Scientist: The target is a POTRA domain-containing protein from Gammaproteobacteria, possibly just one domain of it. Its site combines a strand, a neighbouring helix and nearby loops.

Target: MKRFLLPAALSALMIAQVHAESFTVSDIRVNGLQRVSAGSVFAALPLNVGDQIDDRRLVEATRSLFKTGFFQDIHLGRDGNVLVIDVVERPSISSIEIEGNKAISTEDLMKGLKQSGLAEGEIFQRATLEGVRNELQRQYVAQGRYSANIETQVTPQPRNRVALKITVNEGTVAAIAHVNVVGNTVFSDEDLTGLFELKEKE

Starting 75-residue minibinder: MKSLYISSSEVEDIDLENLDYEEFEISDDVIARIYEYDDELIVVPYLDGEKVSFSDLFDDEVEAIFDAVLEVLEQ

Folding the sequences together gives this model.
């Protein structure tokens, strides 16, 4: 008896969802832009004036805006039939300071950072910084510096910016019973060079 | 129609501790809490138990959070 009643309850819930609210977009208003153009926002939006949209479409629009990498906060709502998009832009990088790097030159490190997307004037993304930190760690370890540690510090600055500080603690070259690592090490210079443009060529 | 508000940095004015929420495991280190407040969904990610913004997450984690938001809306 209880099993028979469950299918009927599911049918009632599906009917209720068919009556979910939607509206026809009469206009789109964007607030909070400083460096990003309105054209960039509209190019990323998967909807247009005249569309009938519901909550699912709003979630997809929000997802599309986040995928641009321009925004740290997004609020989509409505004012009557006007879609209102309020954004907060991600901060830009004001400066990058690197210290403690003796085995790899500052010039080579900065070049690798720039190619990974960390450069003054670029949009800051913490995930990019963590990826760079992990790659630098791997690079020092591959050179026998198994106690190497890369610390990062992000400091807020005026005008929606951040200052980055990368502190390298290189440690010492460990005495290893085997110099040979996994066979890929012989071919690995090209794999690492592309990420940081760090040339190991003699 | 619910407004969608996504950011931990912008929820200081709302007492989240007294709101009902659904919690989703996104990855080994990331969970998302989805609160309903009035006509809004408020999505708050946590990394290692600490409130973070979406800019602190990997792209696949952000995508999984949006999948969870869609699941909540289908209720």
């Amino acid at each position: 008896m209880k099993r028979f009643l469950l299918p009927a309850a599911l049918s009632a819930l599906m009917i209720a969802q068919v009556h979910a609210e939607s509206f026809t977009v009469s206009d789109i208003r964007v607030n909070g832009l400083q460096r990003v153009s309105a054209g960039s926002v509209f190019a990323a939006l998967p909807l247009n004036v005249g569309d009938q949209i519901d909550d699912r479409r709003l979630v997809e629009a929000t997802r599309s805006l986040f995928k641009t990498g321009f925004f740290q906060d997004i609020h989509l709502g409505r004012d009557g039939n006007v879609l209102v998009i309020d954004v907060v832009e991600r901060p830009s990088i004001s400066s990058i300071e690197i210290e403690g790097n003796k085995a790899i030159s500052t010039e080579d490190l900065m070049k690798g950072l720039k190619q990974s997307g960390l450069a003054e004037g670029e949009i800051f993304q913490r995930a990019t910084l963590e990826g760079v930190r992990n790659e630098l760690q791997r690079q020092y370890v591959a050179q026998g510096r198994y106690s190497a540690n890369i610390e990062t510090q992000v400091t807020p600055q005026p005008r929606n910016r951040v200052a980055l500080k990368i502190t390298v603690n290189e440690g010492t070259v460990a005495a290893i019973a085997h110099v040979n690592v996994v066979g890929n090490t012989v071919f690995s210079d090209e794999d690492l060079t592309g990420l940081f443009e760090l040339k190991e060529k003699e | 129609m619910k407004s969608l508000y996504i950011s931990s940095s912008e929820v200081e004015d709302i007492d989240l501790e007294n709101l009902d929420y659904e919690e989703f495991e996104i990855s080994d280190d990331v969970i998302a809490r989805i609160y309903e407040y009035d006509d809004e969904l408020i999505v708050v990610p946590y990394l290692d138990g600490e409130k973070v913004s979406f800019s602190d997450l990997f792209d696949d984690e952000v995508e999984a959070i949006f999948d969870a938001v869609l699941e909540v809306l289908e209720q």

Colleague: All structures and binding effects here are inferred by computation, not observed. Each design mutates the template, the best binder so far.

Scientist: Binder L4 rests on target V59 and T62 and pairs backbones with L76, while binder L70 touches target R56 and V59. What do L4K and L70W do?

Colleague: They are predicted to impair binding severely. No reliable pose emerges. Burying a charge or crowding the helix could each be responsible.

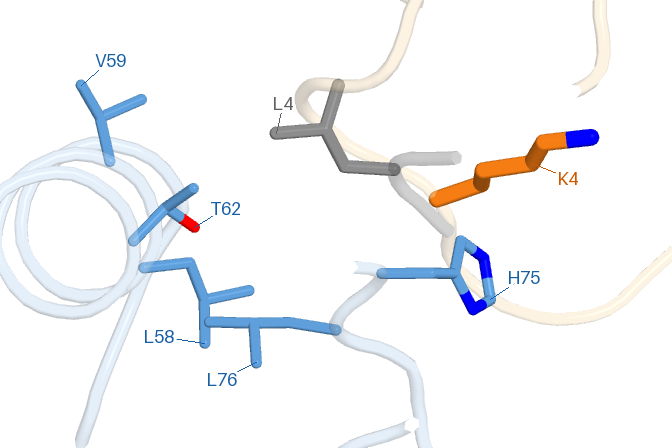
L4K near target L58, V59, T62, H75 and L76, with the old side chain gray, the new orange and target residues blue. The close-ups each come from a single predicted structure, whose polar contacts are dashed; the discussion ignores those that don't recur across predictions.

Scientist: Binder Y5 lies against target H75. What about Y5R?

Colleague: Predicted binding is essentially unchanged, so the template stays. Arginine also lies against H75, suggesting this contact needs no aromatic ring.

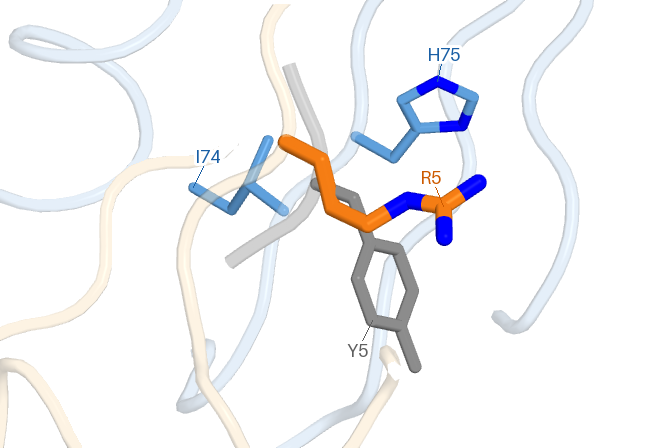
Y5R near target I74 and H75.

Scientist: And E10N with F66D? Binder E10 grazes target V88, while binder F66 nestles among target V59, T62, R63 and F66.

Colleague: Predicted binding is greatly reduced, with no dependable pose. Placing a charge on that largely nonpolar patch is the likelier cause, though neither mutation is isolated.

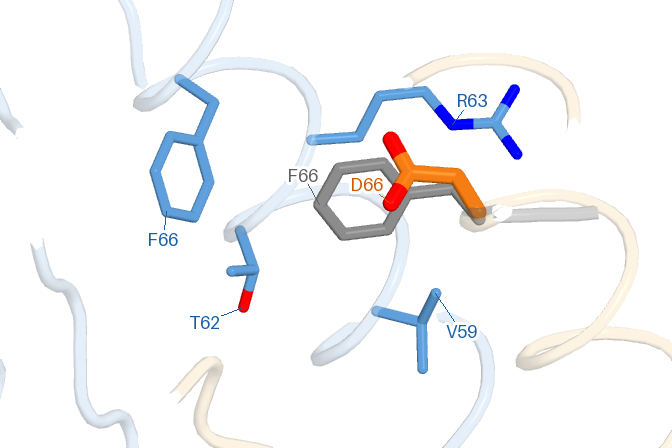
F66D near target V59, T62, R63 and F66.

Scientist: Binder L73, near its helix's end, touches target D55. How does L73I fare?

Colleague: It is predicted to improve binding and becomes the template. Isoleucine touches the same residue, so the contacts don't explain the gain.

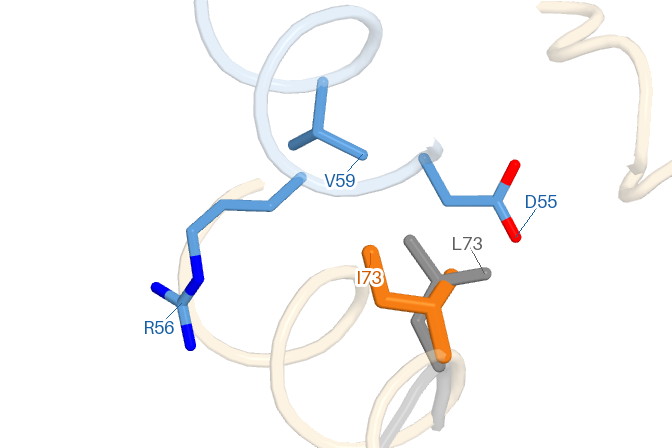
L73I near target D55, R56 and V59.

Scientist: What about M1L with I73K? Binder M1 contacts target E21, S22, F23, D54 and L58, and binder I73 meets target D55.

Colleague: The pair is predicted to impair binding sharply. The binder has no convincing placement, perhaps because packing suffers at one or both ends of its chain.

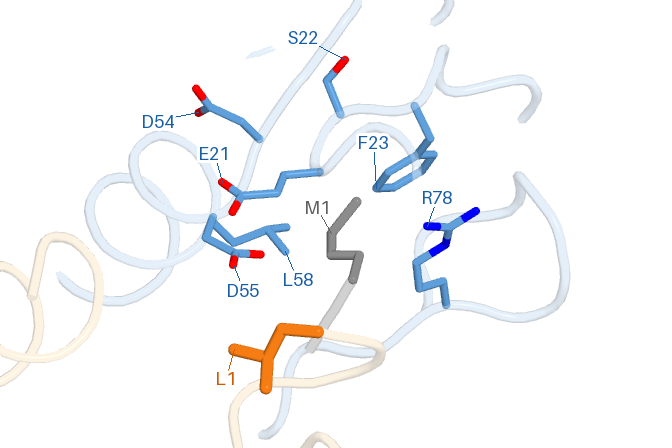
M1L near target E21, S22, F23, D54 and L58.

Scientist: Binder I6 touches target T62 and pairs backbones with I74. What does I6Y do?

Colleague: Predicted binding is reduced. Tyrosine keeps both contacts and adds target F66, so lost contacts aren't the explanation. Its rigid ring may fit awkwardly between strand and helix.

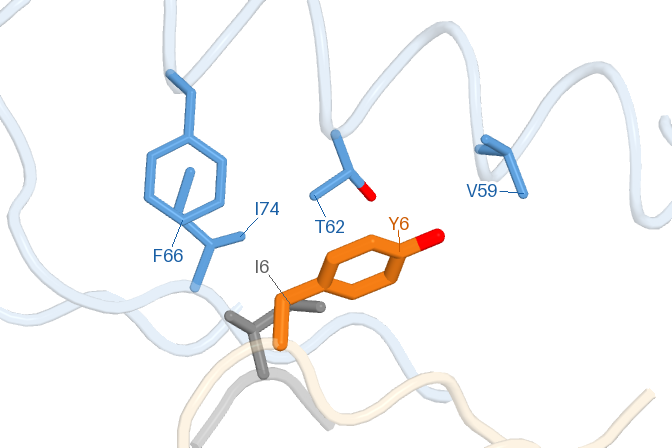
I6Y near target V59, T62, F66 and I74.

Scientist: In the binder's loops, S8 brushes target D73 and S55 touches target R90. What about S8G with S55M?

Colleague: Predicted binding is improved, and both enter the template. Glycine makes no lasting contact, but methionine spreads across target Q72, R90, P91 and F124, and binder E10 now meets target D73. The longer nonpolar side chain plausibly helps, though glycine may contribute.

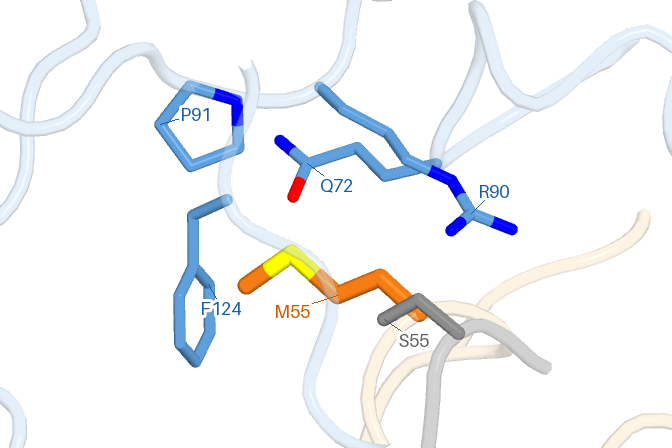
S55M near target Q72, R90, P91 and F124.

Scientist: And R33V, F66L and D67E? Binder R33 has no stable target contact, F66 sits on the target helix, and D67 forms a salt bridge with target R63.

Colleague: Together they are predicted to impair binding greatly. Valine stays uninvolved and glutamate keeps the bridge, but leucine reaches only target R63, losing V59, T62 and F66. That shrunken footprint probably matters most.

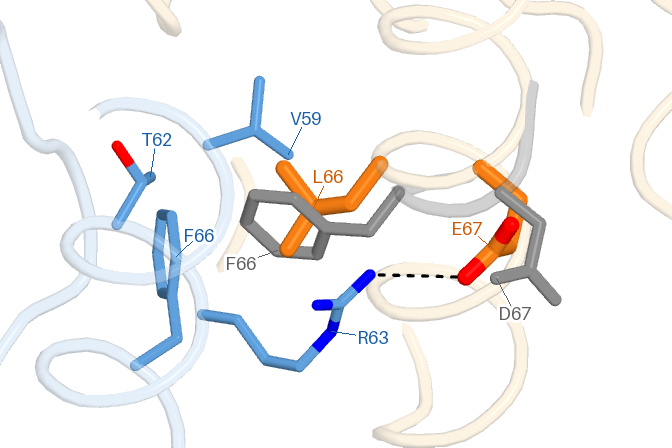
F66L and D67E near target V59, T62, R63 and F66.

Scientist: Binder E74 forms a salt bridge with target R56. What happens with E74D?

Colleague: Predicted binding is about the same, and the template keeps glutamate. The pose shifts but the bridge survives, so charge may matter more than length.

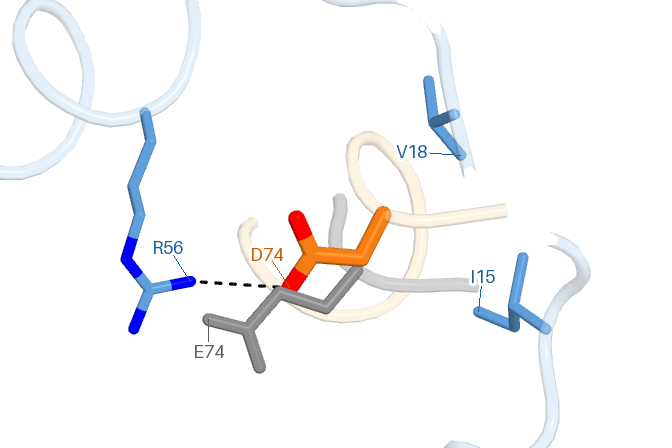
E74D near target I15, V18 and R56.

Scientist: What about Y5R, M55P and D56G? Binder Y5 touches target H75, binder M55 covers the patch around target P91, and binder D56 bridges to target R126.

Colleague: Predicted binding is sharply reduced. In a shifted pose, arginine retains target H75, proline touches only target R90, and glycine loses the salt bridge. Since Y5R alone is neutral, the loop mutations are the likely cause.

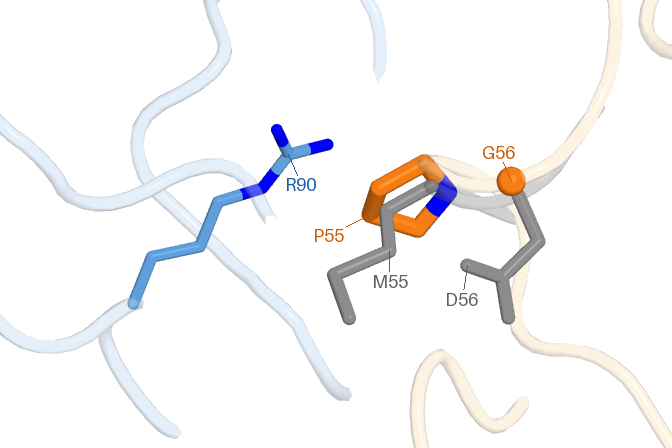
M55P and D56G near target R90.

Scientist: And L4A with E63N? Binder L4 contacts target V59, T62 and L76, while binder E63 pairs with the charges of target R63 and K67.

Colleague: This design is predicted to impair binding. Alanine hardly reaches the target and loses the backbone pairing, while asparagine trades the salt bridges for hydrogen bonds to target R63. Either loss could matter.

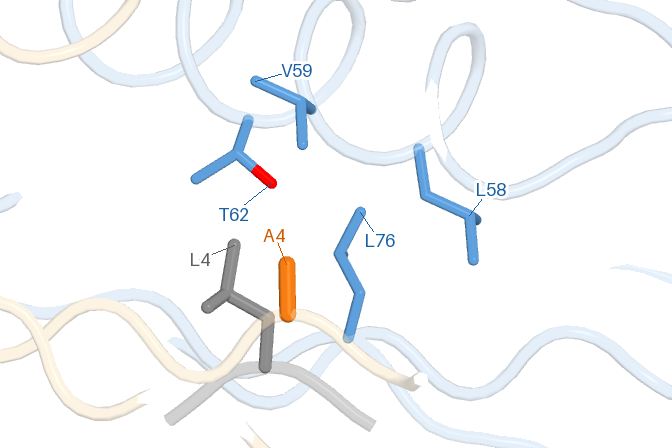
L4A near target L58, V59, T62 and L76.

Scientist: M55S and I73L restore starting residues. Binder M55 covers target Q72, R90, P91 and F124, and binder I73 touches target D55 and R56. What follows?

Colleague: Predicted binding is greatly reduced. The pose moves, serine only skims the surface, and leucine keeps just target D55. This fits both positions contributing useful packing.

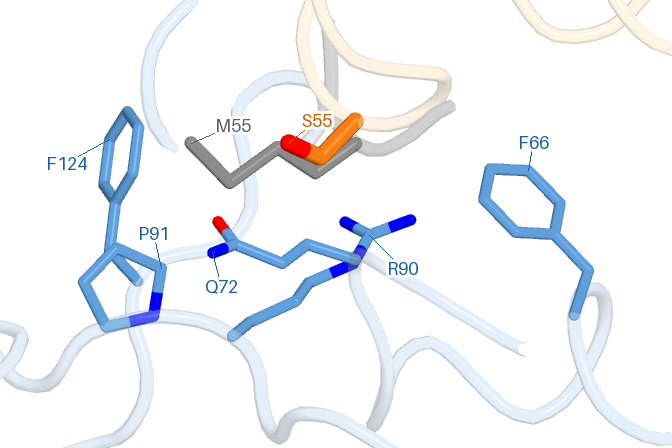
M55S near target F66, Q72, R90, P91 and F124.

Scientist: What does L4Q do alone, replacing the leucine against target V59, T62 and L76?

Colleague: It is predicted to impair binding. Glutamine merely brushes target H75 and L76, the backbone pairing there disappears, and binder I6 leaves the target helix as the pose shifts. A nonpolar side chain here seems to seat the strand.

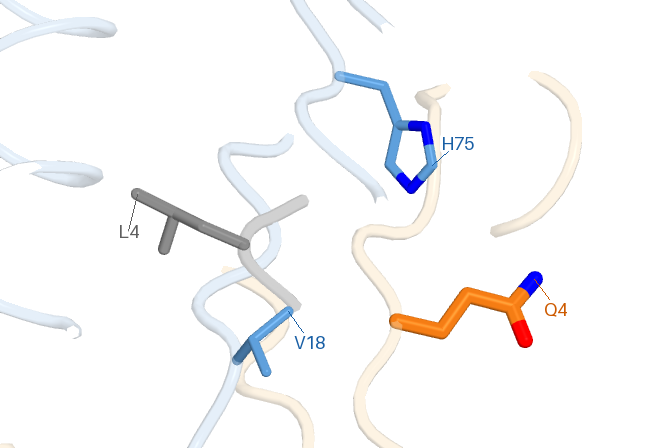
L4Q near target V18 and H75.

Scientist: How about I6W, E10A and L70Q? The isoleucine contacts target T62, F66 and I74, the glutamate target D73 and V88, and the leucine target R56 and V59.

Colleague: Predicted binding is reduced. In an altered pose, tryptophan still packs but loses the backbone bond to target I74, while alanine and glutamine make only glancing contact. Poorer strand pairing and helix packing may outweigh removing a repulsion with target D73.

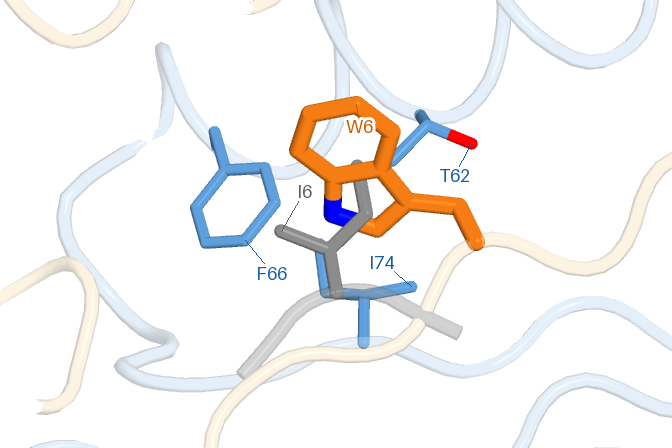
I6W near target T62, F66 and I74.

Scientist: And S7Q, F66M and V69F? Binder S7 hydrogen-bonds to target D73, while binder F66 and V69 lie on the target helix, both touching its V59.

Colleague: They are predicted to impair binding severely, leaving no trustworthy pose. Disturbed packing between the helices is plausible, but the mutations' effects cannot be separated.

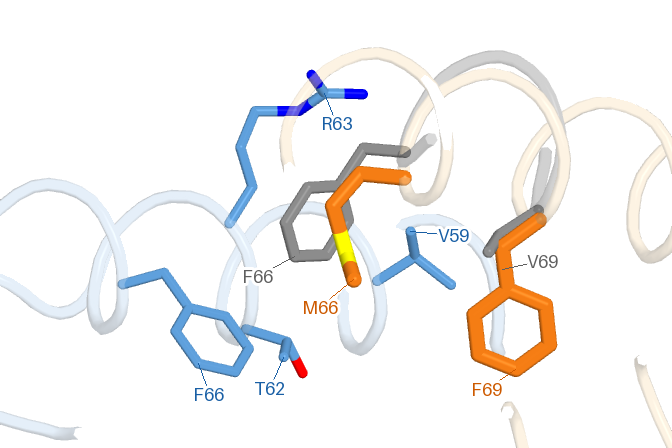
F66M and V69F near target V59, T62, R63 and F66.

Scientist: Binder F54 leans on target F66. What does F54H do?

Colleague: Predicted binding is reduced. Histidine scarcely meets that ring, probably because a smaller, more polar side chain covers it poorly.

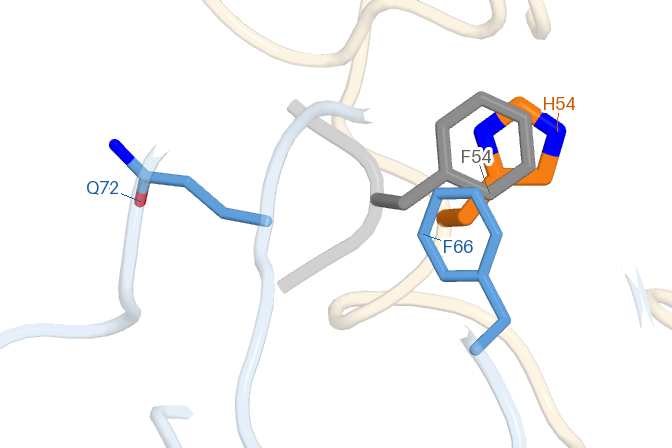
F54H near target F66 and Q72.

Scientist: What about Y5R, I6M and F58M? The tyrosine touches target H75, the isoleucine target T62, F66 and I74, and the phenylalanine target A127 and E130.

Colleague: Predicted binding is improved, and all three are kept. Arginine retains target H75, binder M6 keeps target F66 and the backbone bond to I74, and binder M58 touches target A127. Binder E10 also leaves the like-charged target D73. Less repulsion or methionine's flexibility may help, but no single mutation can be credited.

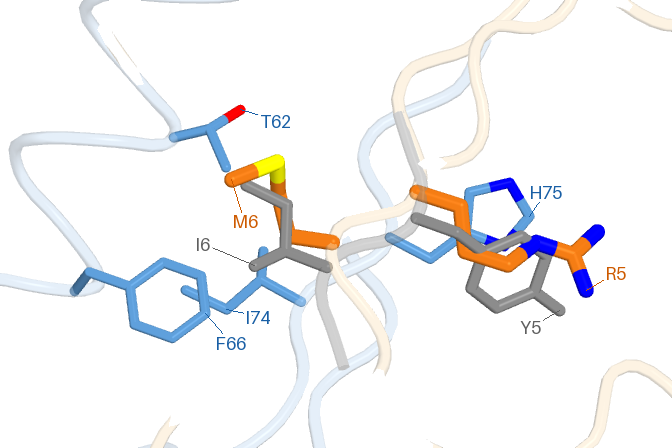
I6M and Y5R near target T62, F66, I74 and H75.

Scientist: Which design is best overall?

Colleague: That one, carrying Y5R, I6M, S8G, S55M, F58M and L73I. Its predicted binding is greatly improved over the start, with a confidently modelled interface.

Final sequence: MKSLRMSGSEVEDIDLENLDYEEFEISDDVIARIYEYDDELIVVPYLDGEKVSFMDLMDDEVEAIFDAVLEVIEQ

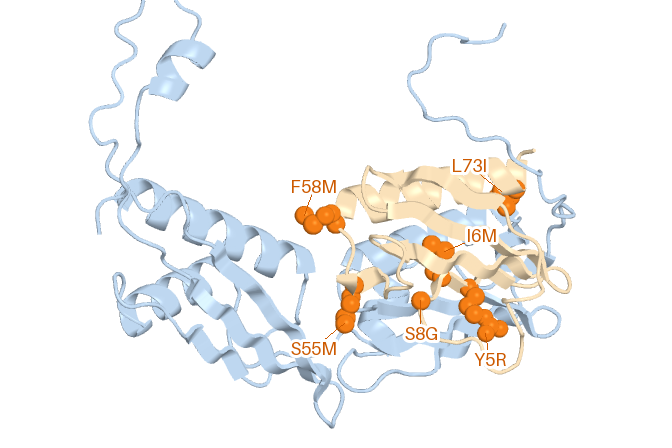
The final complex, with the target pale blue, the binder pale orange and mutated side chains as orange spheres.

Scientist: So what does this target want from a binder?

Colleague: The predictions favor a strand paired with target I74 and L76, with leucine at binder position 4 and methionine or isoleucine at 6. Position 5 accepts tyrosine or arginine.

They favor binder F54 and F66 against target F66, nonpolar binder V69, L70 and I73 along the target helix, and binder M55 reaching target Q72 and P91. Around that core, acidic residues at binder positions 56, 63, 67 and 74 complement target R126, K67, R63 and R56.

They disfavor small or polar residues at binder position 4, bulky rings at 6 and histidine at 54. Designs that shorten binder M55 or replace binder F66 also fare poorly, although that evidence comes from combined mutations.